A minibinder against an archaeal SWIM-type domain

The surface covered by the binder combined helices, strands and loops, with aromatic and aliphatic side chains lying among several lysines. It belonged to a SWIM-type domain-containing protein from a Nitrososphaeria archaeon.

Target sequence: MRMEERLRIKLIVDRNAVKRHIFLPSNIEVWTVVGDECDYLVNEKPLFCTCKDFYYLCLIKKRKRMCYHLKALSLAKRKGKYTTYYFNDEELNLFIKLIFSNLK

Starting binder, 71 residues: QESEEERERRLREGGERFEEIVSRQLERLRRARRRPGLSPSSRAELAFQIRVWEAIRDAFLEGGSAELYAQ

Predicted complex (target, then binder):
Amino acid sequence: MRMEERLRIKLIVDRNAVKRHIFLPSNIEVWTVVGDECDYLVNEKPLFCTCKDFYYLCLIKKRKRMCYHLKALSLAKRKGKYTTYYFNDEELNLFIKLIFSNLK
Amino acid sequence: QESEEERERRLREGGERFEEIVSRQLERLRRARRRPGLSPSSRAELAFQIRVWEAIRDAFLEGGSAELYAQ
Repeated sequence: MRMEERLRIKLIVDRNAVKRHIFLPSNIEVWTVVGDECDYLVNEKPLFCTCKDFYYLCLIKKRKRMCYHLKALSLAKRKGKYTTYYFNDEELNLFIKLIFSNLK
Repeated sequence: QESEEERERRLREGGERFEEIVSRQLERLRRARRRPGLSPSSRAELAFQIRVWEAIRDAFLEGGSAELYAQ
């Protein structure tokens, strides 16, 4: 494991950048990681992240299986270190559209 | 220096891989929702999960890979 990556993952989790969004009444979770310039949509099964690192290094170049946002998601869930927000089910489409419209 | 055609090809390849992930997930969820014997709550959960991934697909397609991941 590269030491710089491990520190970056730890900082993301320690600063509470991993967020759980619960949509009600469906009780379905959607997860994000707060980045420096925008929020990223993250998912473990299937592995999915809207960051450029996932796009270029995981999907196109296949140099790694997970971006550091996905590793941070995994660590945050194991430690129970994340913030939970609640939304109405009707807010889902706008929520997702805003994430993609603000990607940097 | 990368030509415009080469850049478009690179961005198209990445976009196709994202679409594959989303399409496979939607097929999995739709197949699961079609199984007989599901409780009403399980069927409702699957229906909303399908809505989540459809929203992801629609937002990605609206934005285009060239706009979302251009450097």

All structures and binding outcomes here were computed, and none was measured. The binder's first helix lay along target P46, F48, F54, Y55 and L59. Its second ran from target I28 past L92 and I96 to F100, and Y69 in its tail reached target T50, K52, Y55 and Y56. Each mutant carried one change to the binder and was compared with the incumbent, the best design so far.

Under Q25->N, interaction with the target was predicted to be strongly disfavored. Asparagine still touched target P46 from the first helix, while binder I21 lost target F48. The shorter amide may have fitted less well, but the contacts did little to explain so large a drop.

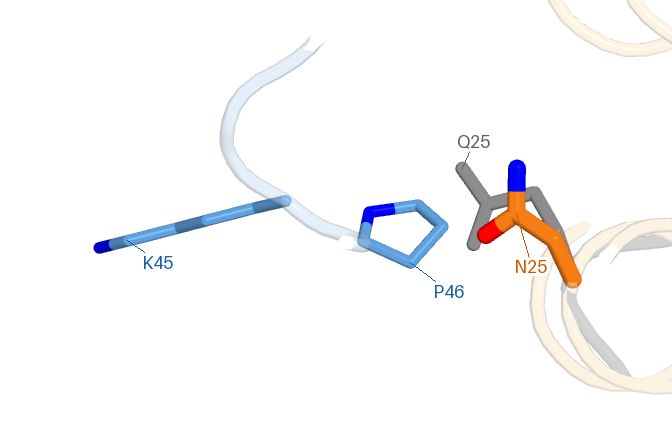
Q25->N beside target K45 and P46, with the old side chain gray, the new one orange and target residues blue. Each close-up shows one of several predicted models, with close polar atoms joined by dashes; the text follows the consensus of the predictions, so the two can differ.

For E45->Q, the prediction was improved binding, and this mutant became the incumbent. In the second helix, glutamine kept glutamate's contact with target I28 and added a hydrogen bond to the backbone of target S26. Its amide can donate a hydrogen bond, as a carboxylate cannot, which probably helped. Binder I21 lost target F48 here too, so that loss alone hardly explained the previous result.

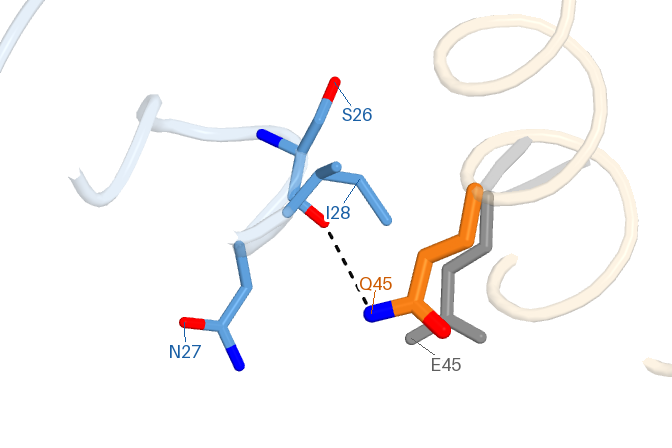
E45->Q with target S26, N27 and I28.

The F18->H form performed far worse than the incumbent in the prediction. Phenylalanine had rested against target F48 and L59 from the first helix. Histidine left both, instead touching and hydrogen-bonding to target Y55. A polar ring was apparently a poor substitute in this hydrophobic patch.

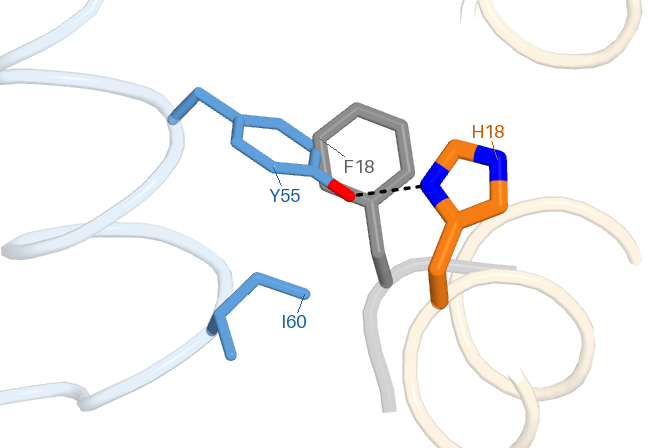
F18->H with target Y55 and I60, the old binder laid onto the new pose.

With A55->F, the complex was expected to form much less readily. Alanine in the second helix had touched target I96, and phenylalanine also reached K97 and F100. The binder shifted and made new contacts elsewhere, but its F18 lost target F48 and L59, and its L11 lost a backbone hydrogen bond to target Y55. The ring probably needed more room than the original pose allowed.

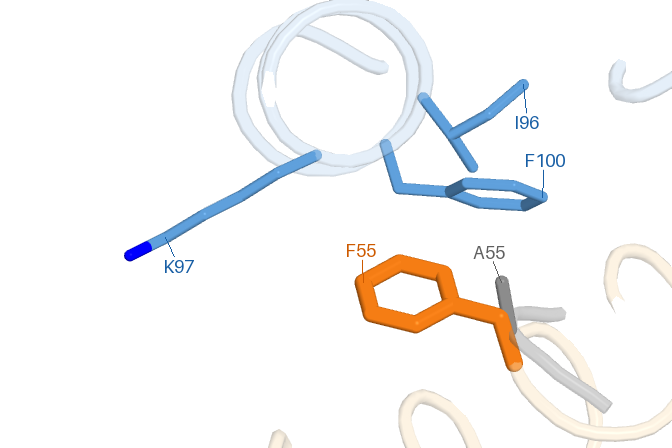
A55->F with target I96, K97 and F100, the old binder laid onto the new pose.

L11->F made no appreciable difference to predicted binding. This first-helix residue kept its backbone hydrogen bond to target Y55, a bond that needs no particular side chain. The ring added contact with target Y56, to no evident benefit.

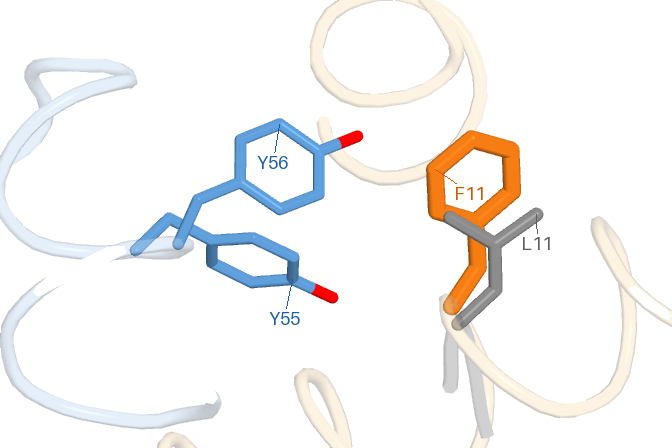
L11->F with target Y55 and Y56.

Versus the incumbent, Q71->K was predicted to be about as good a binder. The terminal glutamine had only grazed target K52, whereas lysine made a backbone hydrogen bond to it. A bond at a potentially mobile chain end may have been worth little.

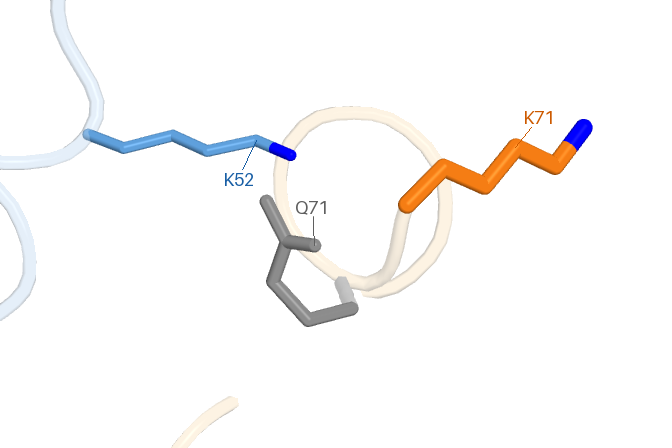
Q71->K with target K52, the old binder laid onto the new pose.

Under R28->Q, the modelled interaction was essentially unaffected. Arginine in the first helix had brushed target K45, and glutamine made no lasting contact, suggesting a peripheral position.

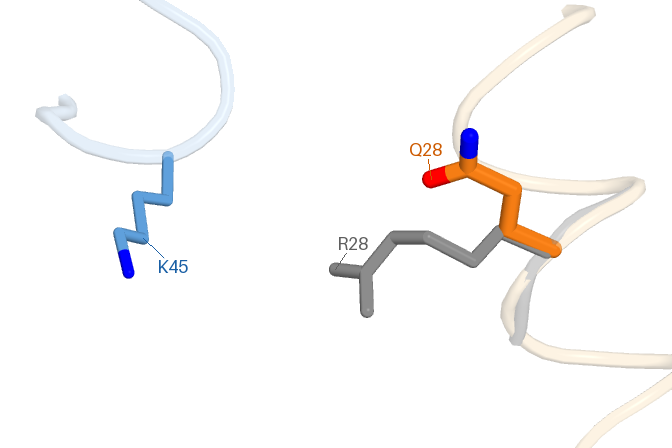
R28->Q with target K45.

For Q25->Y, the prediction was impaired binding. Tyrosine retained target P46, touched K45 and hydrogen-bonded to its backbone, but binder I21 lost target F54. The ring may have gained its local contacts at the expense of the fit nearby.

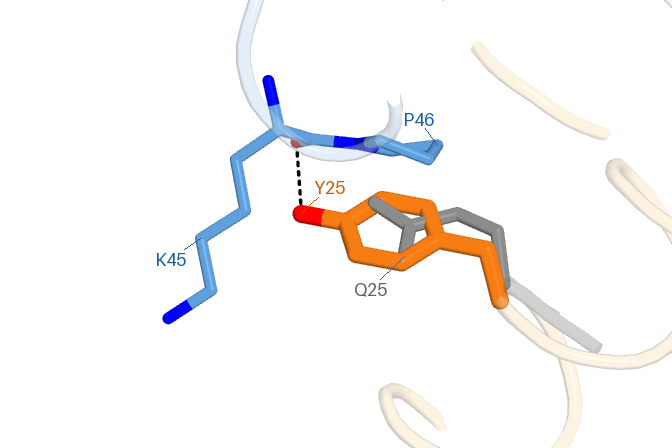
Q25->Y with target K45 and P46.

The W53->Q form fell far below the incumbent in predicted binding. Tryptophan in the second helix had covered target N43, P46 and F48, whereas glutamine only skimmed these and K45. Binder I21 also lost target F54, and binder V52 lost target V30. The broad indole probably filled a space that a slim polar chain could not.

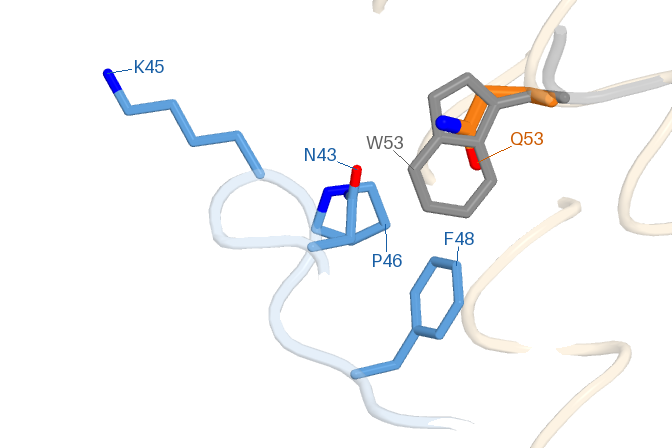
W53->Q with target N43, K45, P46 and F48.

With Q25->D, the complex was expected to form less readily. Aspartate touched target P46 just as glutamine had, so the contacts offered no explanation. Two shorter residues and a bulkier one had now fared worse here, hinting that glutamine's size and flexibility suited the site.

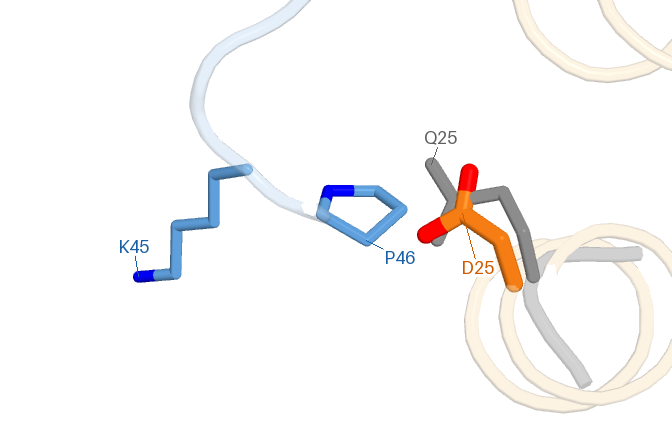
Q25->D with target K45 and P46.

V52->F impaired predicted binding. Valine in the second helix had sat against target V30 and L92, and phenylalanine extended this to L41 and I96. Touching more residues did not help, perhaps because the rigid ring crowded a space that suited valine.

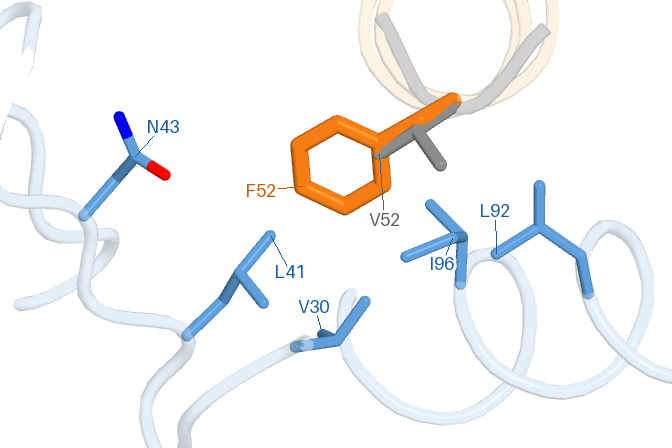
V52->F with target V30, L41, N43, L92 and I96.

Versus the incumbent, F48->Y was predicted to be the weaker binder. This second-helix ring kept target S26, I28, D89 and L92 and gained a hydrogen bond to the D89 backbone. However, it lost target F23, and binder Q45 lost its bond to target S26. Accommodating the hydroxyl seemingly cost more than it returned.

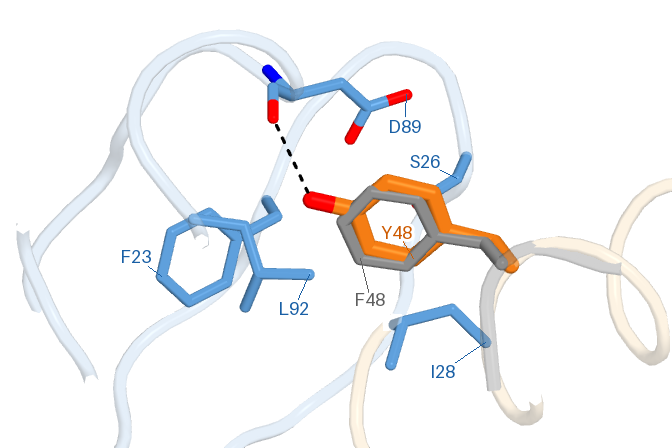
Binder F48->Y with target F23, S26, I28, D89 and L92.

Under R10->D, the modelled interaction was favored, and the new incumbent carried R10->D/E45->Q. Arginine in the first helix had initially hydrogen-bonded to target Y56, but in the E45->Q design it lay near the like charge of target K61. Aspartate formed a salt bridge with K61 and touched target I60. Replacing repulsion with attraction was the likely benefit.

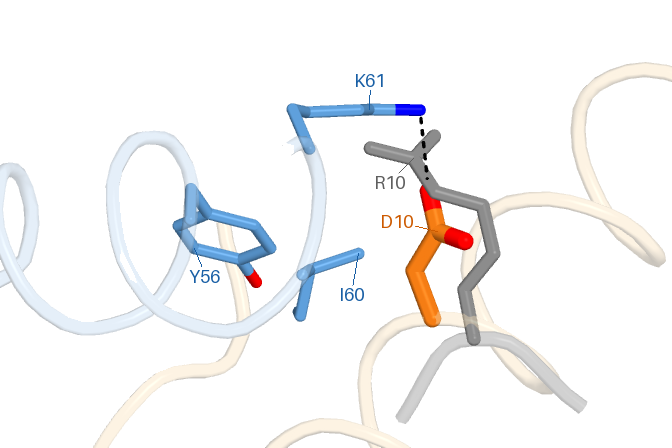
R10->D with target Y56, I60 and K61.

For A59->D, the prediction was severely impaired binding. Alanine in the second helix had nestled against target F100, which aspartate scarcely reached. Binder L11 and G15 also lost their backbone hydrogen bonds to target Y55, and binder R17 lost target L59. A carboxylate is costly to shield from water, and placing one by this aromatic ring probably unsettled the wider interface.

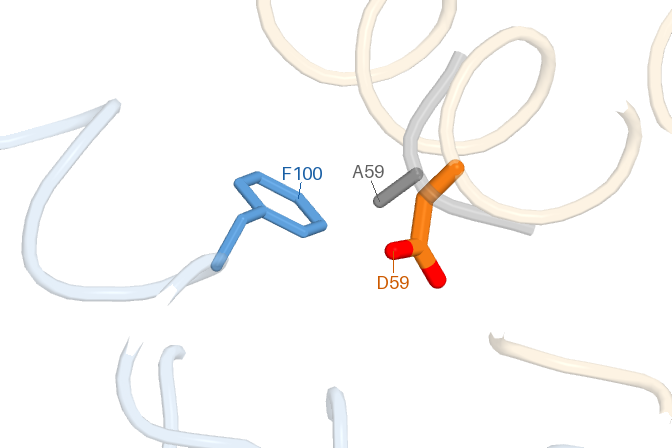
A59->D with target F100, the old binder laid onto the new pose.

The E20->R form was on a par with the incumbent in the prediction. Neither side chain engaged the target consistently from this first-helix position, which probably explained why reversing the charge mattered so little. Binder R17 gained a hydrogen bond to the backbone of target I60 without shifting the outcome.

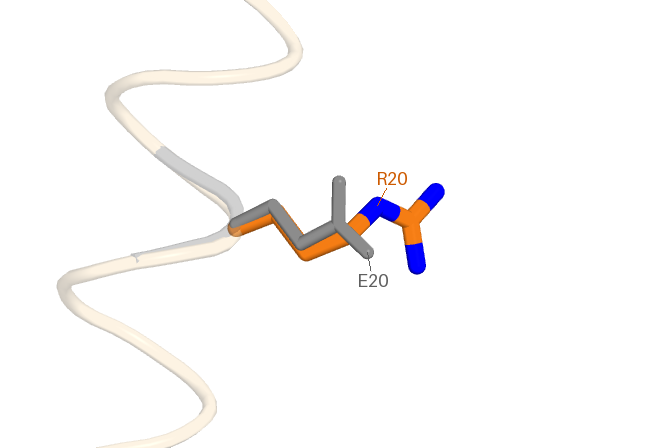
E20->R, with no target residue close enough to be drawn.

With V22->M, the complex was expected to form about as readily. Methionine reached from the first helix onto target F48, which valine had only brushed. Binder F18 gained target F54 and binder S65 gained target Y55, but binder E62 lost its salt bridge to target K97. The gains and the loss may have cancelled.

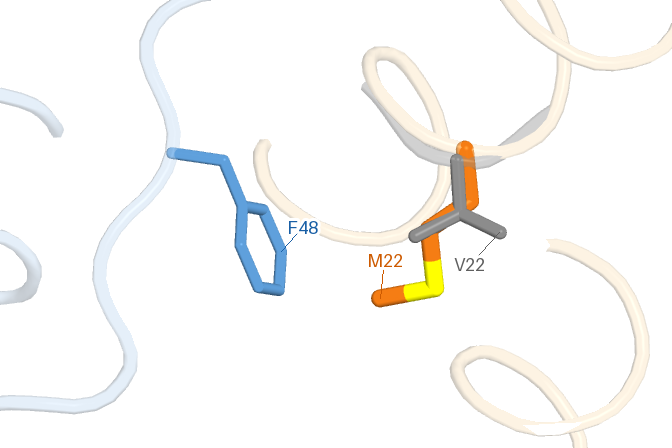
V22->M with target F48.

G15->A improved predicted binding and was carried forward. Alanine kept glycine's backbone hydrogen bond to target Y55, while binder L11 gained target Y56 and binder L68 lost target L103. Alanine favors helices more than glycine does, so it may have steadied the first helix, though the contacts alone did not settle the cause.

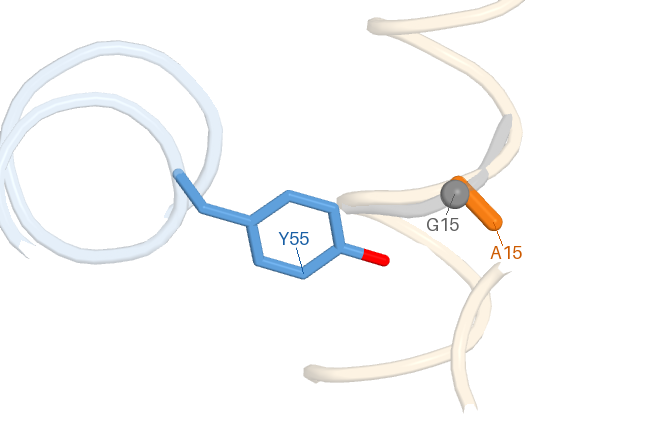
G15->A with target Y55.

The best design overall was R10->D/G15->A/E45->Q. It was predicted to bind far better than the starting design, with a confidently modelled interface.

Final binder: QESEEERERDLREGAERFEEIVSRQLERLRRARRRPGLSPSSRAQLAFQIRVWEAIRDAFLEGGSAELYAQ

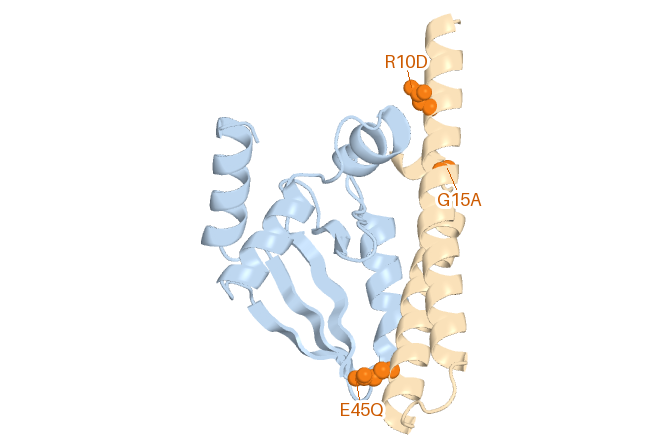
The whole final complex, with the target pale blue, the binder pale orange and side chains that differ from the start as orange spheres.

The predictions favored a hydrophobic center with closely matched side-chain sizes. On the binder, this meant large aromatics at F18 and W53 around target F48, and phenylalanine at binder position 48 against target F23, I28 and L92. It also meant compact nonpolar residues at V52, A55 and A59, facing target V30, L92, I96 and F100. Binder I21, I56, F60 and Y69 made contacts as well, but were never varied.

Around that center, the predictions favored binder D10 opposite target K61, Q45 bonding to the target S26 backbone, Q25 beside target P46, and A15 beside target Y55. The changes tried at binder positions 11, 20, 22, 28 and 71 mattered little. What the predictions argued against was added bulk at binder positions 52 and 55, more polar replacements at 18, 48, 53 and 59, and a positive charge facing target K61, even where such a residue brought an extra contact or hydrogen bond.